# A minibinder for a bacterial HIT family protein

Let us begin with a phenylalanine. It sat on a strand of our target, a HIT family protein from Bacillota, offering an aromatic ring next to a helix rich in leucine and isoleucine. A 78-residue minibinder was modelled against this surface.

Here is the target: MFDILQKLQDDDICFGCYNFEHGDIFPDDGLIIYEDELIRCQFEKYPRATGQTIIVSKEHYEDISEMPLELGTYILKMTNRLIELHKEILGEEKVYFCTICDGKRNHLHFQLLPRLKGELGGYGHFVKEEGILMDYHENA

And here is the starting binder: MSNVFLLLLMLKLLRQGVDVTKSPEFRRVIRLFNAYQNGEYETNPEVKEFKEEYEEFKEEHPTGGLTEEELEFLHSLQ

Predicted complex (target, then binder):
């Protein structure tokens, strides 16, 4: 597995696109909740917060500025739905929504980060170890 | 990830028309809940763990758990 990841990185090929195209040949450490032609929604295996969810566009975009508005609307509708359910089920006080476009070949994805009452807010909840939960592009 | 949270989230998504039934995790949590309802927690540690989580969840969230409508919907999937 790591040999092919290194080869893809050397060839400047997006890991996410390659994975979708070749039938999920990389280990999927997350739990896929929902998937269609446009997006995949999954739980993070090693979450920062209970229920941390990732929404990934099937099509490759480097950042949100490249994404068609219609897809953005679709993603926001799913995001609203998930946020409402997170609050209903767990009683979370807030759910943060973000995208971090950092990496050589960033594949656009969005994160939902639930925050319970009493947990650290803002950056304290978001970044426990300066920035990165994992080195996605180098190991994925 | 709590199996109780996963069950509740996925079932509520499905009722909203989001087809989560293709996920292996959906099938797994449905089997766990059915086994729990059938009383299989005496012989299956995974089901016993689920029972403890679900009952604890309901105590922490008095309006939590599956609604009557959600239970009927869940049973209709069988």
């Amino acid at each position: 597995m790591f040999d092919i990841l290194q080869k893809l990185q050397d060839d400047d090929i997006c890991f996410g696109c390659y994975n979708f195209e070749h039938g999920d040949i990389f280990p999927d450490d997350g739990l896929i909740i929902y998937e269609d032609e446009l997006i995949r929604c999954q739980f993070e295996k090693y979450p920062r917060a209970t229920g941390q969810t990732i929404i990934v566009s099937k099509e490759h975009y480097e950042d949100i500025s490249e994404m068609p508005l219609e897809l953005g609307t679709y993603i926001l509708k799913m995001t609203n739905r998930l946020i409402e359910l997170h609050k209903e089920i767990l009683g979370e006080e807030k759910v943060y929504f973000c995208t971090i476009c950092d990496g050589k070949r960033n594949h656009l994805h969005f994160q939902l980060l639930p925050r319970l009452k009493g947990e650290l807010g803002g950056y304290g909840h978001f970044v426990k170890e300066e920035g990165i939960l994992m080195d996605y592009h180098e190991n994925a | 990830m709590s199996n109780v949270f996963l069950l509740l989230l996925m079932l509520k998504l499905l009722r909203q028309g989001v087809d989560v039934t293709k996920s292996p995790e959906f099938r797994r949590v449905i089997r766990l809940f059915n086994a729990y309802q059938n009383g299989e927690y005496e012989t299956n540690p995974e089901v016993k763990e689920f029972k403890e989580e679900y009952e604890e969840f309901k105590e922490e969230h008095p309006t939590g758990g599956l609604t009557e409508e959600e239970l009927e919907f869940l049973h209709s999937l069988q």

That phenylalanine was the target's F43, and the neighbouring helix carried its R81, L82, L85, E88 and I89. The binder met them mainly with its first helix. Every structure and verdict you will hear about came from computation, and no affinity was measured. Each candidate carried one binder mutation and was compared with the current lead, initially the starting design.

## F5->H

F5, in the binder's first helix, lay against the target's F43, H86, I89 and L90. Histidine here was disfavored by the calculation. The binder shifted, and H5 found no consistent partner. A smaller, more polar ring probably suited this largely hydrophobic patch less well.

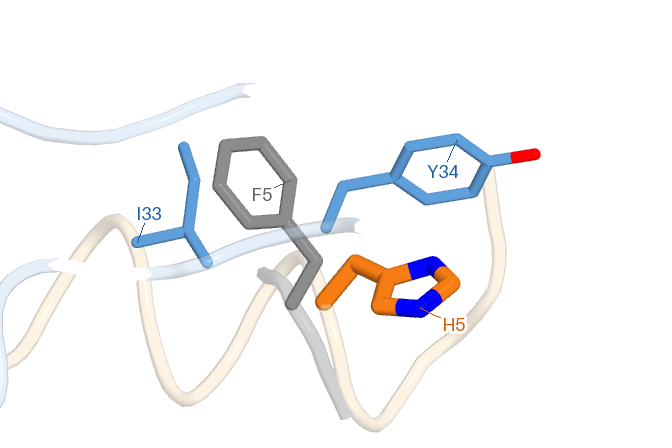
F5->H near target I33 and Y34, with the old binder laid onto the new pose; the old side chain is gray, the new one orange and target residues blue. Each close-up shows one of several predicted models, with close polar atoms joined by dashes; the discussion ignores those that don't recur across predictions.

## K12->E

The binder's K12 rested along the target's L85 and I89 and formed a salt bridge with E88. Reversing its charge was expected to hurt badly. No reliable binding arrangement emerged, so we have no new contacts to inspect. Presumably an attraction to E88 had become a repulsion.

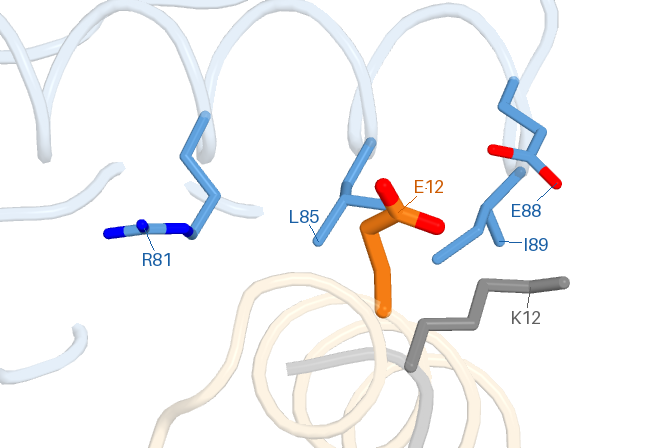
K12->E laid onto the earlier pose, with target R81, L85, E88 and I89.

## L13->R

Next door, L13 nestled among the target's R81, L82 and L85. With arginine, predicted binding was sharply reduced, and the binder could not be placed with confidence. The likely trouble was a positive charge pushed toward two leucines and another arginine.

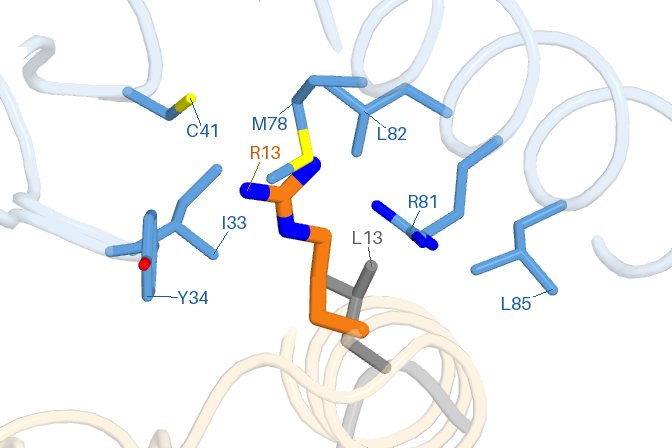
L13->R laid onto the earlier pose, with target residues including R81, L82 and L85.

## L6->Q

L6, also in the first helix, touched the target's F43. Glutamine was computed to be favorable, and this candidate became the current lead. Q6 kept the contact, and the binder's M10 now reached F43 too. The gain may have come from that adjustment in packing; evidently, touching this ring did not require a leucine.

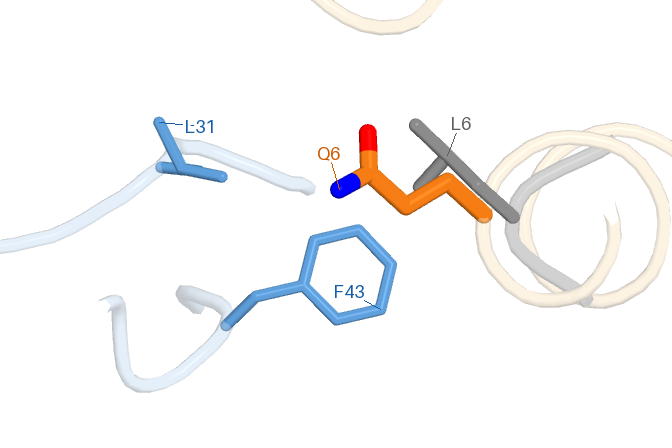
L6->Q beside target L31 and F43.

## F5->A

In the current lead, which now carried Q6, F5 contacted the target's F43, G51, H86, I89 and L90. Trimming it to alanine reduced predicted binding. A5 only grazed I89 and L90. The binder's L9 lost F43 and L82, and its M10 lost F43, despite new contacts from its M1, V20 and S23. Together with the histidine result, this suggested a need for both bulk and hydrophobicity.

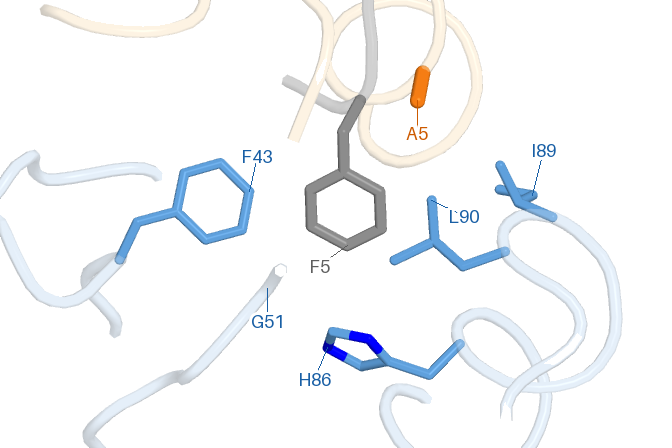
F5->A with target F43, G51, H86, I89 and L90.

## L13->H

Now back to L13 and its seat among the target's R81, L82 and L85, this time with histidine. The calculation strongly disfavored it. The binder adopted a different pose, with H13 against the target's F43, G51, I89 and L90 and hydrogen-bonded to H86. Notice that this was the patch F5 had occupied. The polar ring apparently could not sustain the original arrangement.

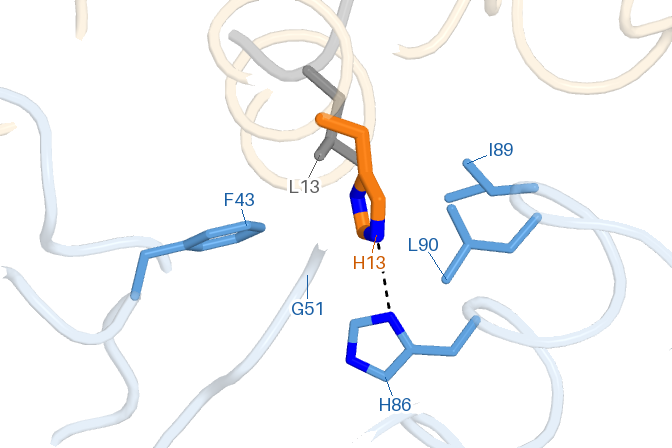
L13->H with target F43, G51, H86, I89 and L90, the old binder laid onto the new pose.

## E25->H

E25, in the binder's second helix, leaned on L31 in a target loop. Histidine was expected to hurt. H25 touched both L31 and I32, so the contacts alone did not explain the decline. Perhaps the negative charge mattered near this loop.

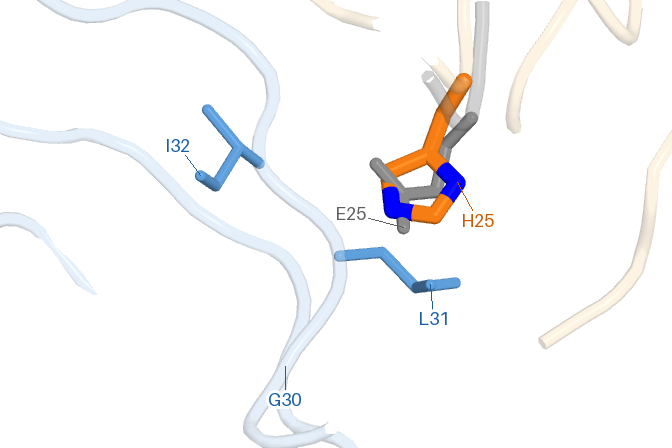
E25->H beside target G30, L31 and I32.

## K12->I

What would isoleucine do in place of K12, which lay over the target's L85 and I89 while pairing with E88? It was computed to be highly unfavorable, leaving no trustworthy pose. Isoleucine brought no repelling charge, so losing the salt bridge may have been enough, though its branched shape could also have contributed.

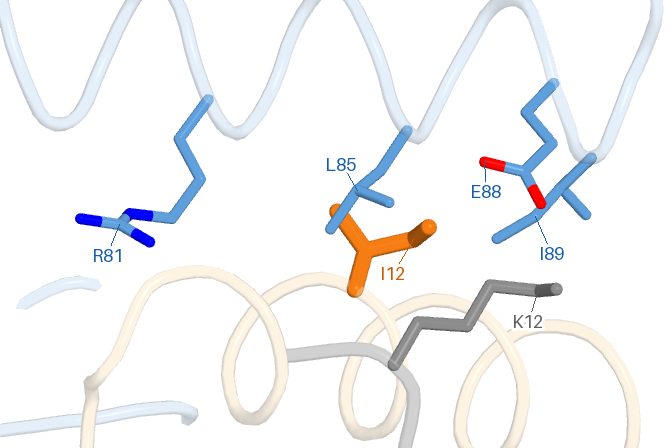
K12->I laid onto the earlier pose, with target R81, L85, E88 and I89.

## D19->Y

D19, in the loop after the binder's first helix, only brushed the target's Y34. Tyrosine brought a large drop in predicted binding. Y19 made similarly faint contact, while the binder's S23 lost its hydrogen bond to the backbone of target I32. Aspartate may have helped shape the binder's loop, but the contacts left the size of the drop unexplained.

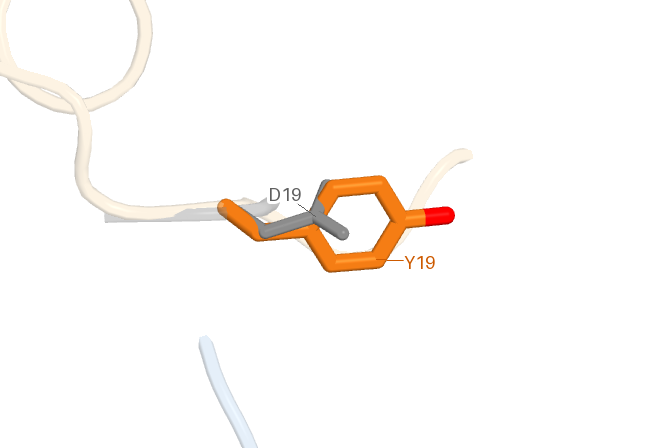
D19->Y, with no target residue close enough to be drawn.

## K12->V

Valine was next to replace K12, the binder's partner for target L85, E88 and I89. This mutation was heavily disfavored by the calculation, and the binder's placement was uncertain. Valine is short, uncharged and poor at supporting helices, and any of those traits could have counted against it.

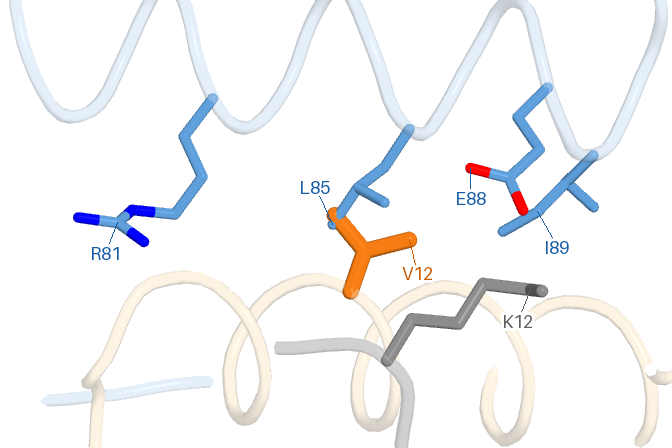
K12->V laid onto the earlier pose, with target R81, L85, E88 and I89.

## E25->K

Here E25, the contact for the target's L31, had its charge reversed. Predicted binding was reduced. K25 merely skimmed the target's G30 and I32, and the binder's M1 lost F43 and G51. With the target's D28 and D29 in the same loop, you might have expected a positive charge to be welcome, but no salt bridge appeared.

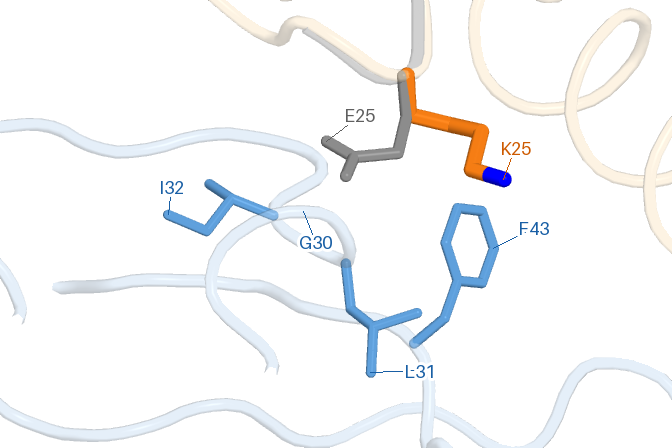
E25->K with target G30, L31, I32 and F43.

## M1->Y

At the binder's very tip, M1 touched the target's F43 and G51. With tyrosine, predicted binding was essentially unchanged, and the current lead kept its methionine. Y1 retained F43 but not G51. A chain end probably had enough freedom to accommodate either side chain.

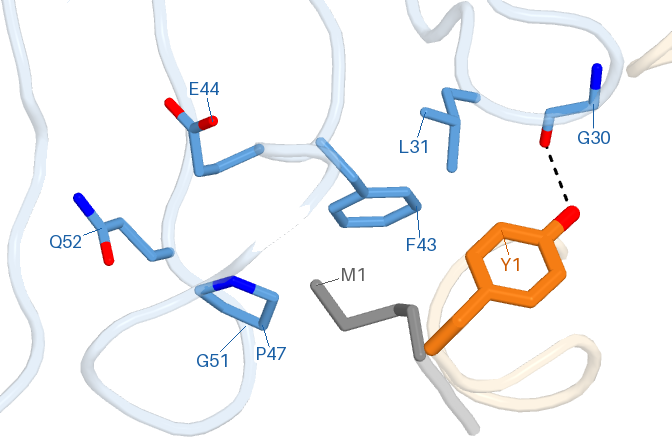
M1->Y with target residues including F43, P47 and G51.

## E25->W

Tryptophan then took the place of E25 beside the target's L31. It was computed to be strongly unfavorable. W25 lay against the target's G30 and hydrogen-bonded to its backbone, but the L31 contact disappeared, as did the one between binder M1 and target G51. Histidine, lysine and tryptophan had all removed a carboxylate, suggesting that this group suited the loop; the bulky indole may have added a further penalty.

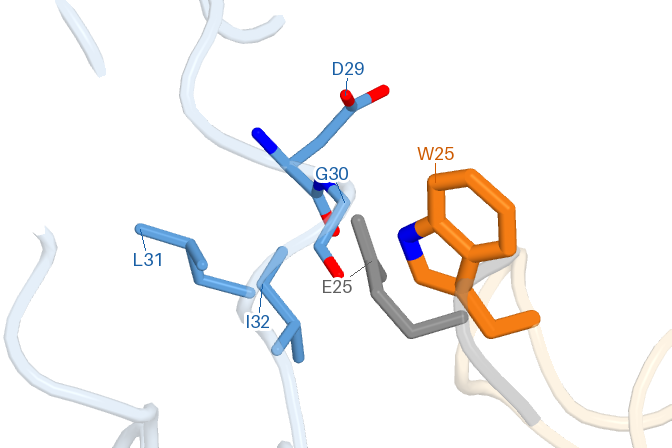
E25->W beside target D29, G30, L31 and I32.

## L13->N

Asparagine is close to leucine in size, and it now replaced L13 against the target's R81, L82 and L85. The mutation was expected to hurt severely, and no dependable pose was found. With arginine and histidine also faring poorly, the simplest inference was that this position needed a nonpolar side chain.

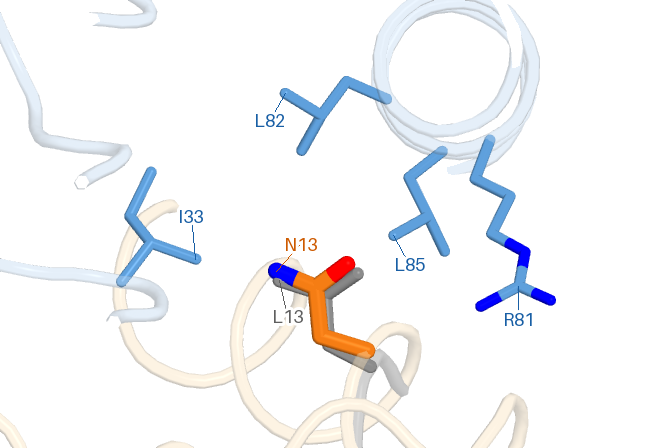
L13->N with target I33, R81, L82 and L85.

## K12->L

Leucine, a good helix former, was substituted for K12 at its meeting point with target L85, E88 and I89. Predicted binding fell steeply, again without a credible docked arrangement. Helix propensity therefore seemed an insufficient explanation. Every replacement tried here had removed the long, positively charged side chain that reached E88.

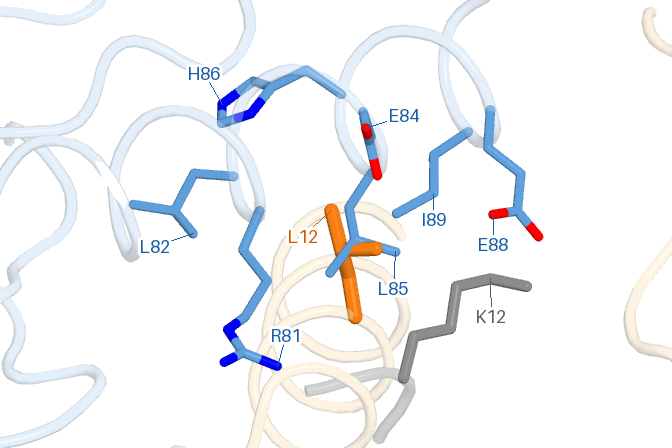
K12->L laid onto the earlier pose, with target residues including L85, E88 and I89.

## M10->F

M10, in the first helix, spanned the target's strand residues I33 and F43. The calculation disfavored phenylalanine by a wide margin. F10 kept I33 but lost F43, and the binder's L9 lost target L82. A rigid ring may have fitted poorly where flexible methionine could adapt.

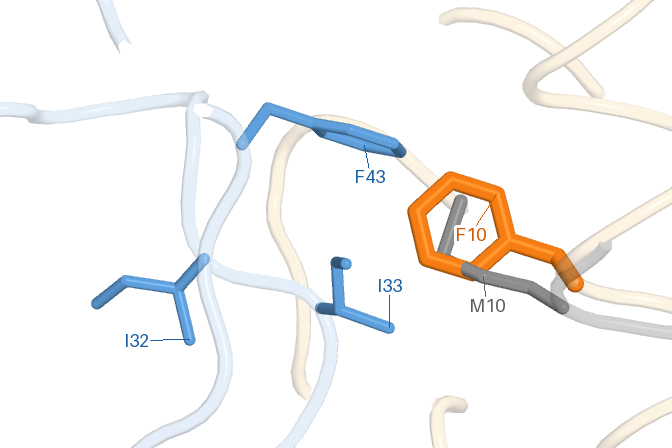
M10->F with target I32, I33 and F43.

## S23->Q

S23, just before the binder's second helix, hydrogen-bonded to the backbone of target I32. Glutamine was expected to help, and this candidate became the current lead, carrying Q6 and Q23. Q23 rested against I32 without that hydrogen bond. Meanwhile, the binder's Q6 gained hydrogen bonds to the target backbone at G30 and I32, and its L9 reached I33. Binder M10 lost F43, and Q16 let go of target R81. The benefit plausibly came from a small resettling toward the target's loop.

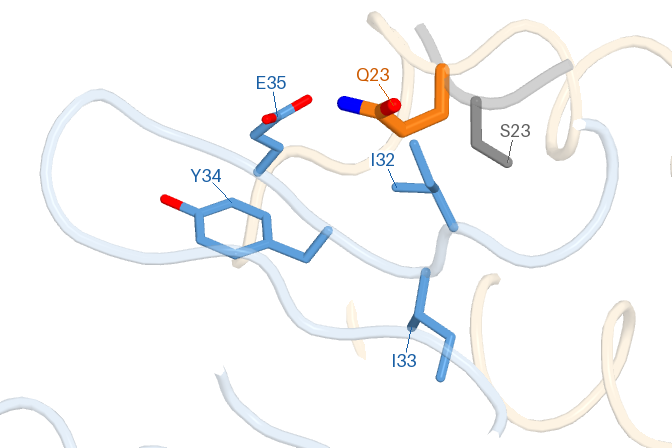
S23->Q with target I32, I33, Y34 and E35.

## M10->L

In this new lead, M10 touched the target's I33. Leucine, a conservative substitute, was computed to be unfavorable. L10 still met I33, but the binder's Q6 and H61 lost their hydrogen bonds to the target backbone at I32 and L90, respectively. As with phenylalanine, a less adaptable shape may have disturbed contacts elsewhere.

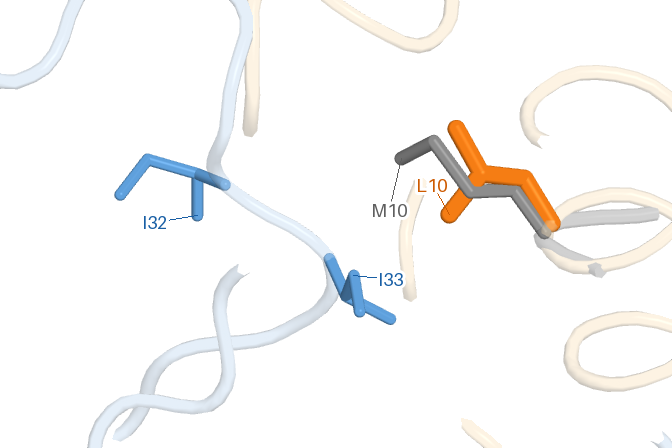
M10->L beside target I32 and I33.

## E70->R

E70, in the binder's fourth helix, sat near the target's E88, one negative charge beside another. With arginine, predicted binding was greatly reduced. R70 formed no lasting contact with the target, so the repulsion was not traded for a salt bridge. The contacts did not explain the loss, although E70 might have had a role within the binder.

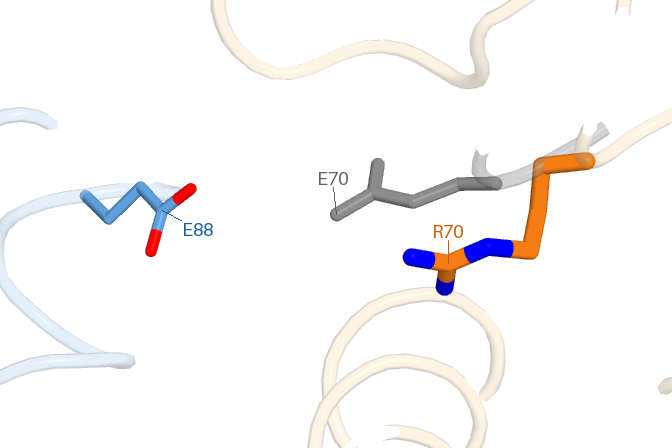
E70->R with target E88.

## What this target wants

The best design overall was L6->Q + S23->Q, strongly favored over the start by the calculation and with a confidently predicted interface.

Here is its sequence: MSNVFQLLLMLKLLRQGVDVTKQPEFRRVIRLFNAYQNGEYETNPEVKEFKEEYEEFKEEHPTGGLTEEELEFLHSLQ

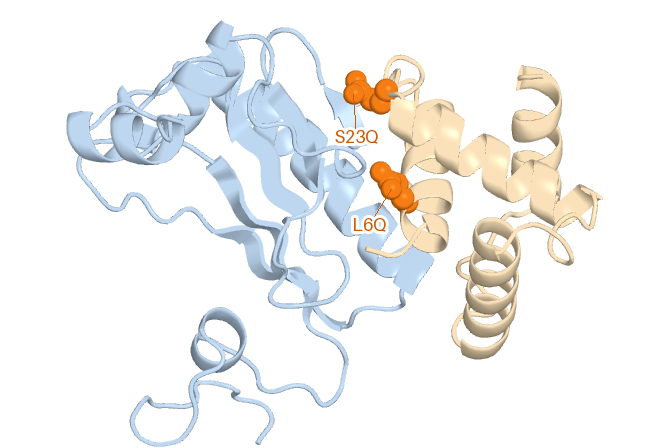
The final complex, with the target pale blue, the binder pale orange and the side chains that differ from the start as orange spheres.

So what should you take home? The predictions favored a hydrophobic helix face built around binder F5, L9 and L13. Position 5 did best with a large nonpolar ring against the target's F43, H86, I89 and L90, and position 13 with leucine against R81, L82 and L85. L9, never mutated, bridged the target's strands and helix. At position 10, flexible methionine was preferred against target I33, and at position 12, lysine paired with target E88.

Along the target's loop, the predictions favored polar side chains: glutamine at binder positions 6 and 23, and glutamate at 25. In the final model, Q6 hydrogen-bonded to the target backbone at G30 and I32, and E25 did so at G30, L31 and I32, which may explain why the carboxylate was hard to replace.

The changes to avoid, by these predictions, were a smaller or more polar residue at binder position 5, a polar one at 13, a ring or branch at 10, and loss of the charge at 12 or 25. Position 1 tolerated tyrosine, but D19 and E70 were better left in place, so faint contact or a nearby like charge did not mark a residue as safe to change.